Side-chain swaps in a nanobody designed against a VRR-NUC domain-containing protein

Target, a VRR-NUC domain-containing protein: MREKVVEQKLVSEVKKRGGICPKWVSPSFGGVPDRLVFLPKGKFGMVEVKAPGGKPRLLQVTRHKMFDGLGFKVHVLDSIEKIGEVLDAIETT

Starting nanobody, numbered sequentially along the chain: QVQLVESGGALVQPGGSLRLSCAASGFIYPPIYVRWYRQAPGKEREWVAGMIMINGITSYEDSVKGRFTISRDDARNTVYLQMNSLKPEDTAVYYCNVISFGQYWGQGTQVTVSS

In silico complex, binder last:
């Protein structure tokens, strides 16, 4: 299963919950998470999508630690089966 | 340094209108998400409205939908909350919240709706 399949399912599941899941494009700041997640009632999260069994690269790990220090958890998503729990976690923010 | 300054809170009669402002300065990175929250005495802070900055899409809590409108002036780095048809239940301190490589809160502005 490729990363794009996991990403496409994430976008679909966000839409089913009434949300929006745009790509985060930042040409001047490398290693940002692939997707922003906006859910009803002002809920917000950041998601790094990987192929099944994939790991974040070193630059991405550094950026995730930076965001965590700023109070934002970056969710690493590497399977379709984990989408529900990631979105549940964002909804409780 | 990052600063958020809310203004425009006042005492108004039921049915009245107010426009709140949230003026932002000192942000190195563009805002991602701007939200308005409110907190009435003895209650938890609740989300009121939000604007996704990359596409301008707005959203509202059900009880304010149709009465409140969020808008922006990019030249002034300011986001507004236009509040129409105000009710006593809208009485609260209103807070601006900005997500921009960090989460930032203003000090709040008091809105009181009373006869």
């Amino acid at each position: 299963m490729r990363e794009k399949v996991v990403e496409q399912k994430l976008v679909s599941e966000v839409k089913k919950r009434g949300g929006i899941c745009p790509k985060w494009v930042s040409p001047s700041f490398g290693g940002v998470p692939d997707r922003l997640v906006f859910l009803p009632k002002g809920k917000f999260g950041m998601v790094e999508v990987k192929a099944p069994g994939g790991k974040p690269r070193l630059l991405q790990v550094t950026r995730h630690k930076m965001f965590d220090g700023l109070g934002f958890k970056v969710h690493v998503l590497d399977s379709i089966e984990k989408i529900g729990e990631v979105l549940d976690a964002i909804e409780t923010t | 340094q990052v600063q958020l300054v809310e203004s425009g809170g006042a005492l108004v009669q039921p049915g009245g209108s107010l426009r709140l402002s949230c003026a932002a300065s000192g942000f190195i990175y563009p805002p991602i998400y701007v939200r308005w929250y409110r907190q009435a005495p003895g209650k938890e802070r609740e989300w009121v409205a939000g604007m996704i900055m990359i596409n301008g899409i707005t959203s509202y809590e059900d009880s304010v939908k149709g009465r409140f409108t969020i808008s922006r002036d990019d030249a002034r780095n300011t986001v507004y909350l236009q509040m129409n048809s105000l009710k006593p239940e809208d009485t609260a301190v209103y807070y601006c919240n900005v997500i921009s490589f960090g989460q930032y809160w203003g000090q709040g502005t008091q809105v009181t709706v009373s006869s």

All structures and outcomes here came from prediction, and no affinity was measured.

Trial 1. With I32S and G102D, predicted association with the target deteriorated sharply relative to the starting design, which served as the reference. In CDR1, Ile32 had rested against the target's Trp24 and Phe44, while Gly102 in CDR3 had only grazed its Leu70 and Phe72. The variant could not be placed with confidence. Either shrinking a hydrophobic side chain or setting a charge beside nonpolar residues could have been responsible.

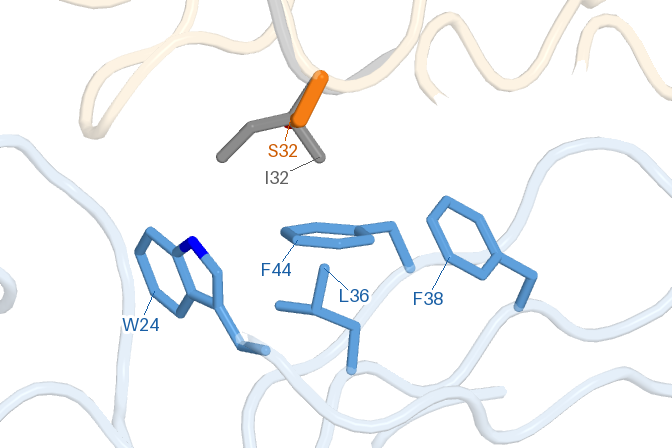
I32S overlaid on the reference pose near target Trp24, Leu36, Phe38 and Phe44, with the old side chain gray, the new one orange and target residues blue. Dashes in these pictures mark polar contacts in a single prediction; the description keeps to bonds found in a majority of the models.

Trial 2. Y29D with I54K was predicted to be a large regression from the reference. Tyr29 in CDR1 had lain against the target's Phe29, whereas Ile54 in CDR2 had made no consistent contact. No reliable complex emerged. Aspartate is a poor partner for the face of a phenyl ring, but its effect could not be separated from that of the lysine.

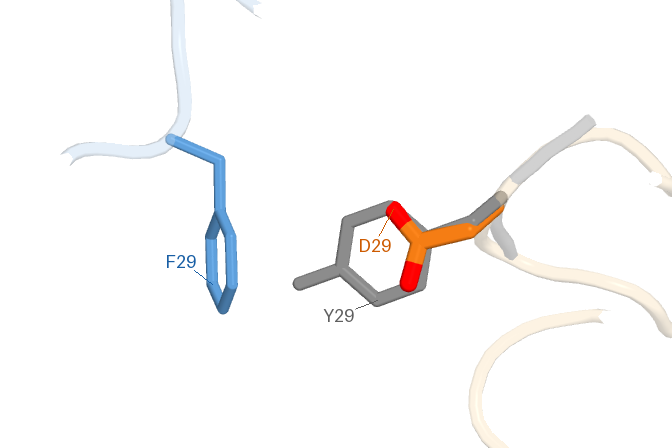
Y29D overlaid on the reference pose beside target Phe29.

Trial 3. For I99L, the predicted outcome was a large loss of affinity. Ile99 in CDR3 had sat against the target's Phe44 and Phe72, and the leucine variant had no dependable pose. Leucine keeps the size and hydrophobicity of isoleucine and only moves the branch point, so the original contacts did not explain so large an effect.

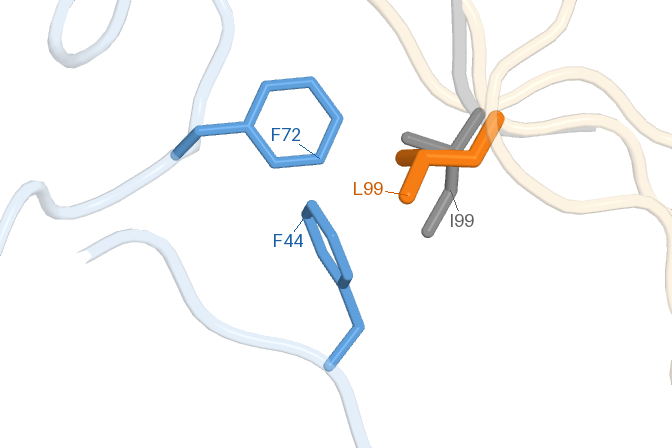
I99L with target Phe44 and Phe72.

Trial 4. In the Y33H variant, predicted recognition of the target was far poorer than in the reference. Tyr33 in CDR1 had covered Phe38, Gly42 and Phe44 on the target's strands. With histidine, the binder's placement became uncertain. The smaller, more polar ring may have been unable to reproduce tyrosine's fit on this patch.

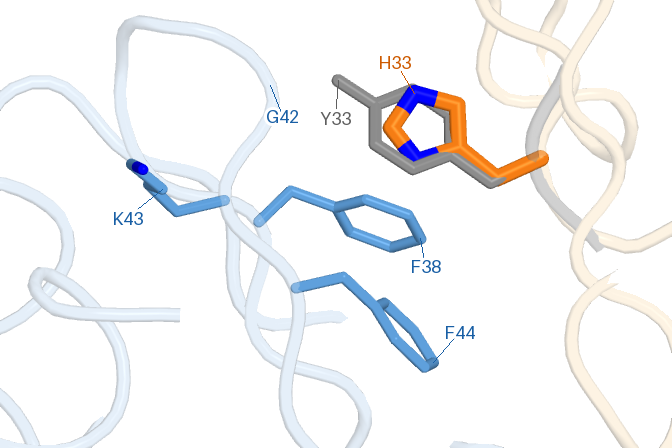
Y33H overlaid on the reference pose near target Phe38, Gly42 and Phe44.

Trial 5. With Y29M, predicted association seemed to hold, and the reference was unchanged. Met29 kept the contact with the target's Phe29 and also reached its Trp24, while the binder's Phe101 lost touch with that tryptophan. The gain and loss may have cancelled. Position 29 apparently did not require an aromatic ring.

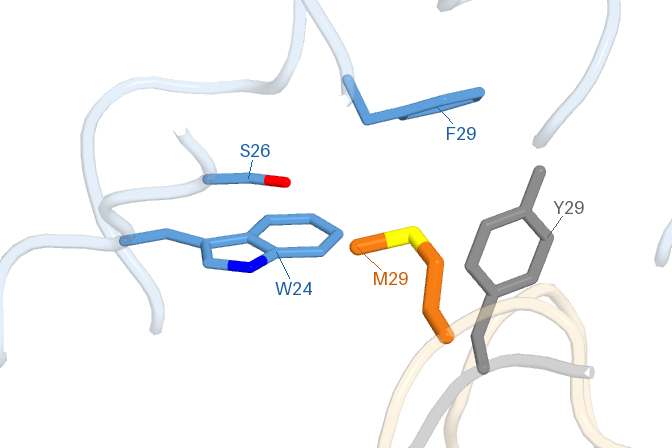
Y29M with target Trp24, Ser26 and Phe29.

Trial 6. G102N was predicted to be a steep regression from the reference. Gly102 had made only glancing contact with the target's Leu70 and Phe72, yet replacing it left no credible pose. Since the variant carrying aspartate here had also fared badly, charge alone was an unlikely explanation. CDR3 may have needed glycine's backbone freedom, or lacked room for a polar side chain.

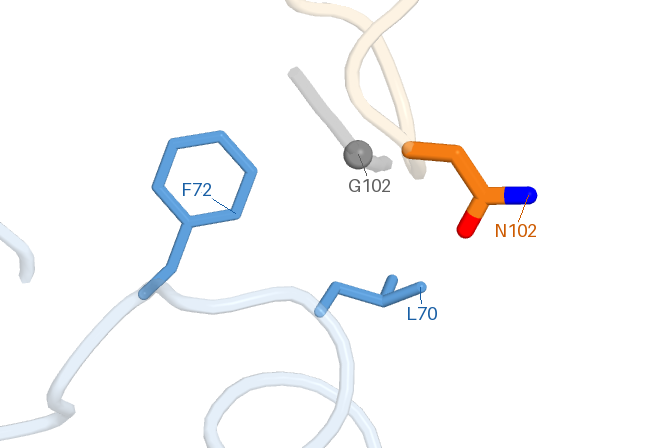
G102N with target Leu70 and Phe72.

Trial 7. For Y33F, the prediction was a large loss of affinity. Phenylalanine retained the ring that had met the target's Phe38, Gly42 and Phe44, but the complex could no longer be modelled confidently. This suggested a role for the hydroxyl, although Tyr33 had shown no hydrogen bond to the target and the contacts left the result unexplained.

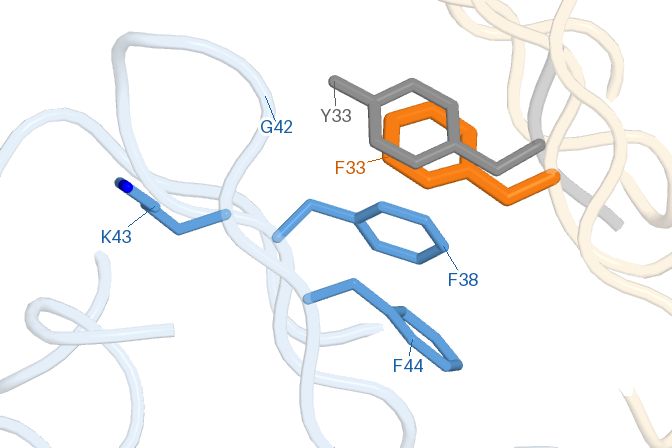
Y33F with target Phe38, Gly42 and Phe44.

Trial 8. In the variant combining I99F and F101I, predicted recognition was much poorer than in the reference. Phe101 in CDR3 had bridged the target's loop residues Trp24 and Phe29 and its helical Met66 and Phe67. No trustworthy pose remained. Isoleucine may have been too small to span that hydrophobic cluster, or the ring at 99 may have crowded the target's Phe44 and Phe72.

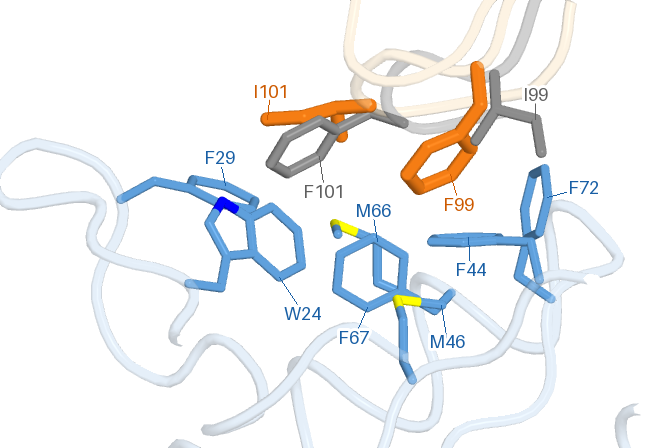
F101I and I99F among target Trp24, Phe29, Phe44, Met66, Phe67 and Phe72.

Trial 9. With I54M and Q103I, predicted association improved, and this variant became the reference. Met54 reached the target's Pro22, where Ile54 had found no lasting partner. In CDR3, Ile103 took over the contact of Gln103 with the target's Phe72. A longer, flexible side chain in CDR2 and a nonpolar one against the phenyl ring were both plausible contributors, and neither could be credited alone.

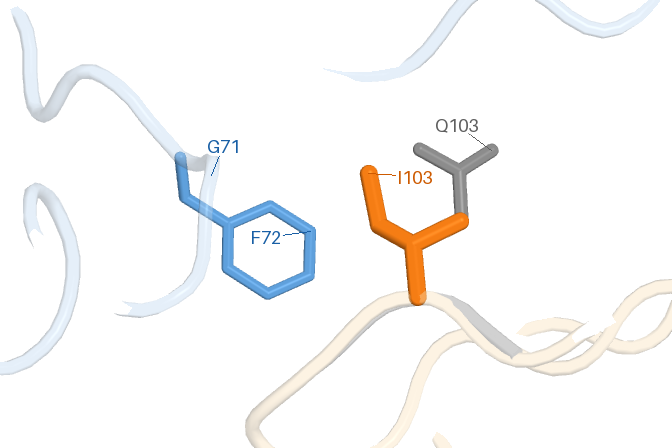
Q103I with target Gly71 and Phe72.

Trial 10. I32W was predicted to be a large regression from the new reference. Ile32 had fitted against the target's Trp24 and Phe44, and the tryptophan variant lacked a convincing pose. The indole was probably too bulky. Together with the earlier serine variant, which carried a second swap, this suggested a site suited to a medium-sized hydrophobic residue.

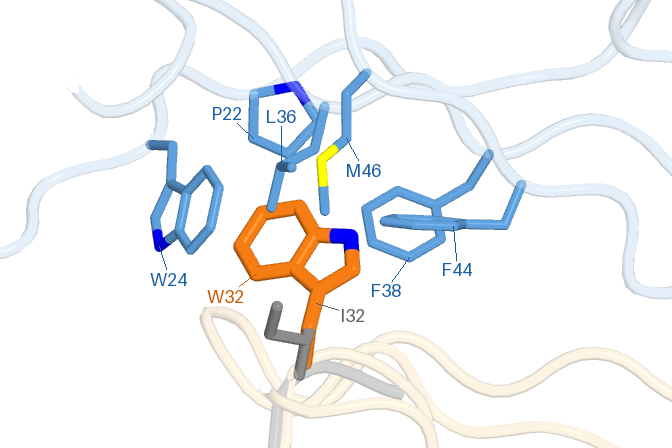
I32W overlaid on the reference pose near target Pro22, Trp24, Phe38 and Phe44.

Trial 11. For I57T with I103N, the predicted outcome was a severe loss of affinity. Ile57 in CDR2 had touched the target's Ile20, and Ile103 its Phe72. The binder could not be positioned reliably after the swaps. Each put a polar group against a nonpolar partner, and this trial did not distinguish their effects.

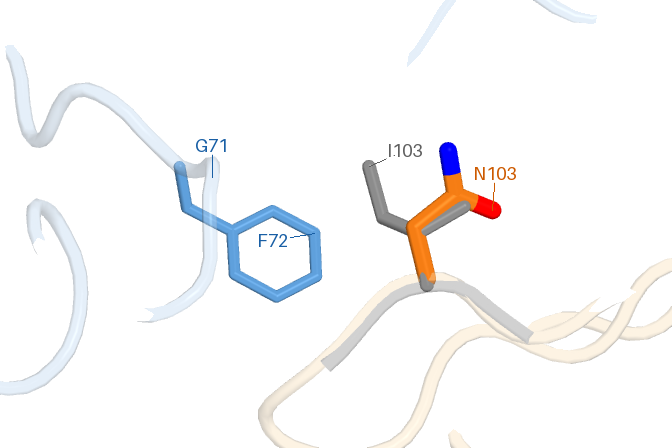
I103N overlaid on the reference pose near target Gly71 and Phe72.

Trial 12. In the Y29H variant, predicted recognition was improved over the reference, and the swap was carried forward. His29 met the target's Phe29, just as Tyr29 had, so the contacts did not account for the gain. Tyrosine, methionine and histidine could all lie against this ring, and the compact imidazole may simply have fitted best.

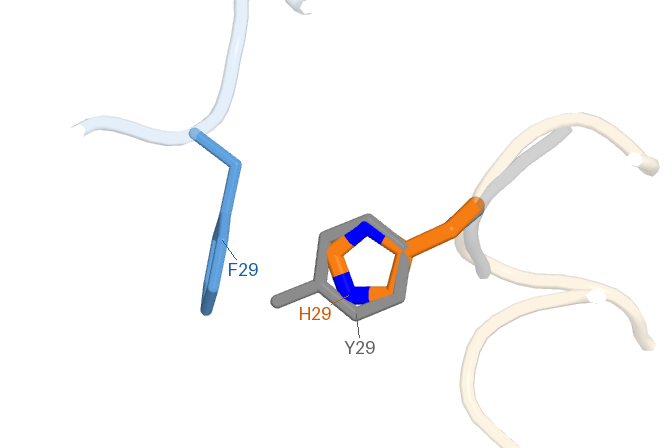
Y29H with target Phe29.

Trial 13. With Y33L and I103Y, predicted association deteriorated markedly. Leu33 still touched the target's Phe38 and Phe44 but no longer its Gly42, and the binder's Ile32 picked up a contact with Phe38. Tyr103 stayed against the target's Phe72. The shorter reach of leucine was a plausible cause, given that other replacements of Tyr33 had also fared badly, but the added bulk at 103 could not be excluded.

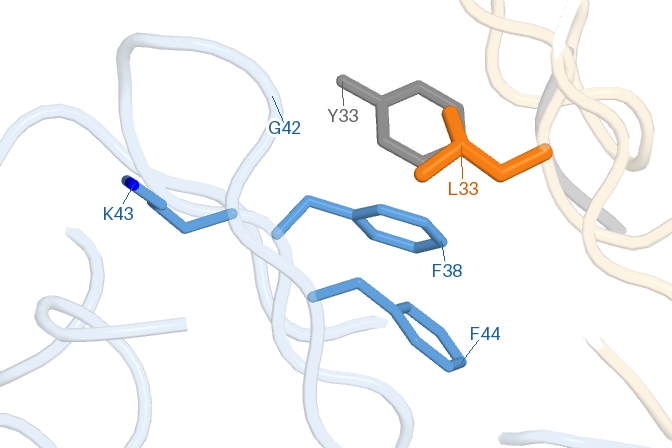
Y33L with target Phe38, Gly42 and Phe44.

Trial 14. I99L, now made alongside His29, Met54 and Ile103, was a predicted improvement and became the reference. Leu99 kept the contacts with the target's Phe44 and Phe72, and the binder's Met54 additionally reached the target's Trp24, perhaps through a small shift in seating. The same swap had fared far worse in trial 3, so its effect appeared to depend on the rest of the binder. One possibility was that Ile103, which shared Phe72 as a partner, changed the fit available at 99.

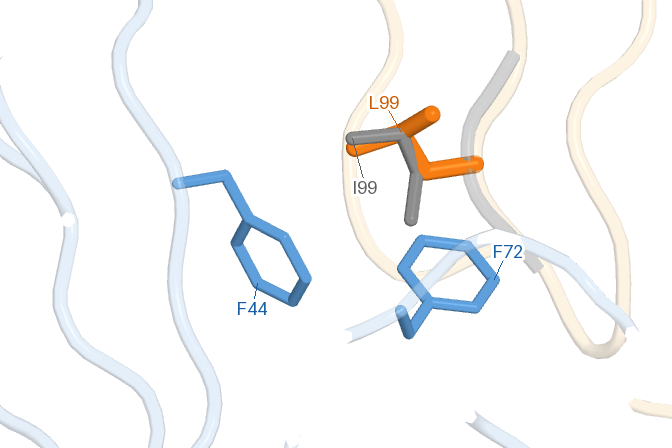
I99L with target Phe44 and Phe72.

Trial 15. For R35K with I57T, the prediction was a large loss of affinity. In CDR1, Lys35 preserved both the packing of Arg35 against the target's Gly42 and its hydrogen bond to that residue's backbone. Thr57 only brushed the target's Ile20, and the binder's Met54 lost contact with the target's Trp24. CDR2 thus seemed less closely seated, although either swap could have caused this.

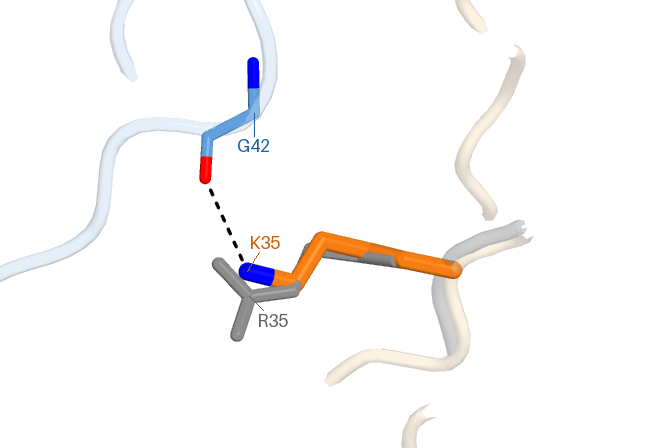
R35K with target Gly42.

Trial 16. In the variant with I57T alone, predicted recognition was about equal to that of the reference, which was retained. Thr57 maintained the contact with the target's Ile20, plausibly because threonine shares isoleucine's branched shape and keeps a methyl group. This pointed to R35K, alone or in combination, as the source of the preceding loss. Arginine's broad guanidinium group may have offered a fit that lysine could not, even with the hydrogen bond intact.

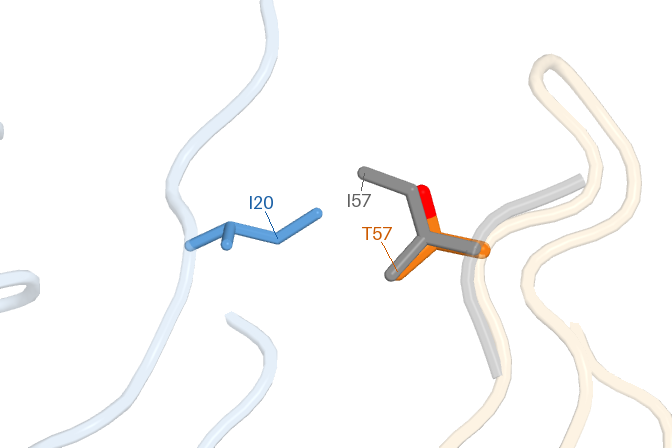
I57T with target Ile20.

Trial 17. With L99Y, predicted association deteriorated greatly. Leu99 had nestled against the target's Phe44 and Phe72, and the tyrosine variant gave no well-defined complex. As the variant carrying phenylalanine here had also done poorly, the space probably accommodated a branched aliphatic side chain better than a ring.

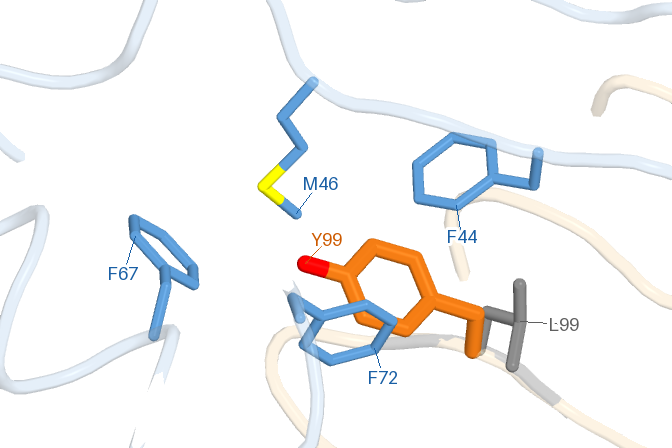
L99Y overlaid on the reference pose near target Phe44, Met46, Phe67 and Phe72.

Trial 18. I103N was predicted to be a large regression from the reference. By this stage Ile103 touched both Gly71 and Phe72 of the target, whereas Asn103 retained only Phe72. A short polar amide probably covered this nonpolar loop surface poorly. Since I57T alone had been tolerated, the asparagine was also the likelier cause of the loss in trial 11.

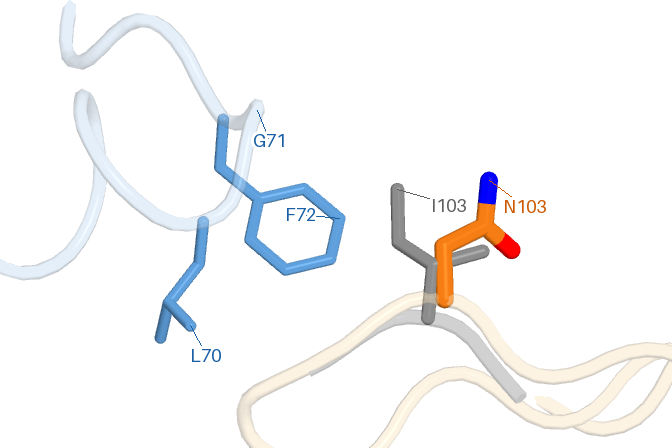
I103N with target Leu70, Gly71 and Phe72.

Trial 19. For L99I with I103Q, which restored both starting residues, the predicted outcome was a loss of affinity, though a milder one than with I103N. Ile99 still met the target's Phe44 and Phe72, while Gln103 kept Phe72 but lost Gly71. The result agreed with the earlier gain from Leu99 and with a preference for isoleucine at 103, without showing how much each contributed. The reference stood.

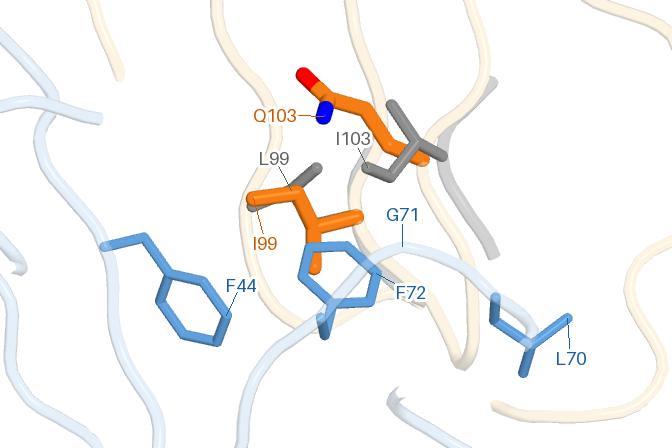
L99I and I103Q with target Phe44, Leu70, Gly71 and Phe72.

The best design was that of trial 14, carrying Y29H, I54M, I99L and Q103I. It was predicted to bind far better than the starting nanobody, and its interface was modelled with moderate confidence.

Final sequence: QVQLVESGGALVQPGGSLRLSCAASGFIHPPIYVRWYRQAPGKEREWVAGMIMMNGITSYEDSVKGRFTISRDDARNTVYLQMNSLKPEDTAVYYCNVLSFGIYWGQGTQVTVSS

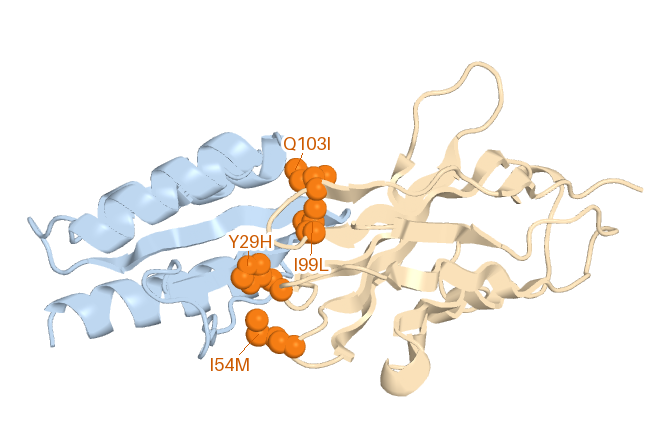
The whole final complex, with the target pale blue, the binder pale orange and side chains that differ from the start shown as orange spheres.

Against this target, the predictions favored closely fitted hydrophobic side chains on a surface rich in aromatic residues. In CDR3, they favored Leu99 against the target's Phe44 and Phe72, though only after other swaps were in place, and Ile103 against its Gly71 and Phe72, with glycine kept at 102. The binder's Phe101 spanned the target's Trp24, Phe29, Met66 and Phe67, but was never swapped alone.

In CDR1, the predictions favored a medium-sized aliphatic residue at 32 for the target's Trp24 and Phe44, tyrosine specifically at 33 for its Phe38, Gly42 and Phe44, and probably arginine at 35 for the backbone of its Gly42. Position 29 was more permissive, with histidine the best partner tried for the target's Phe29. In CDR2, Met54 reached the target's Pro22 and Trp24, and position 57 accepted isoleucine or threonine against its Ile20. The binder's Ile52, against target Ile20 and Phe38, and framework Trp47, against target Lys41 and Gly42, completed the interface but went untested.

The predictions argued against large rings at binder positions 32 and 99, asparagine at 102 or 103, and any of the tested replacements for Tyr33. Variants with aspartate at 29 or 102, or lysine at 35 or 54, also fared poorly, although each carried a second swap.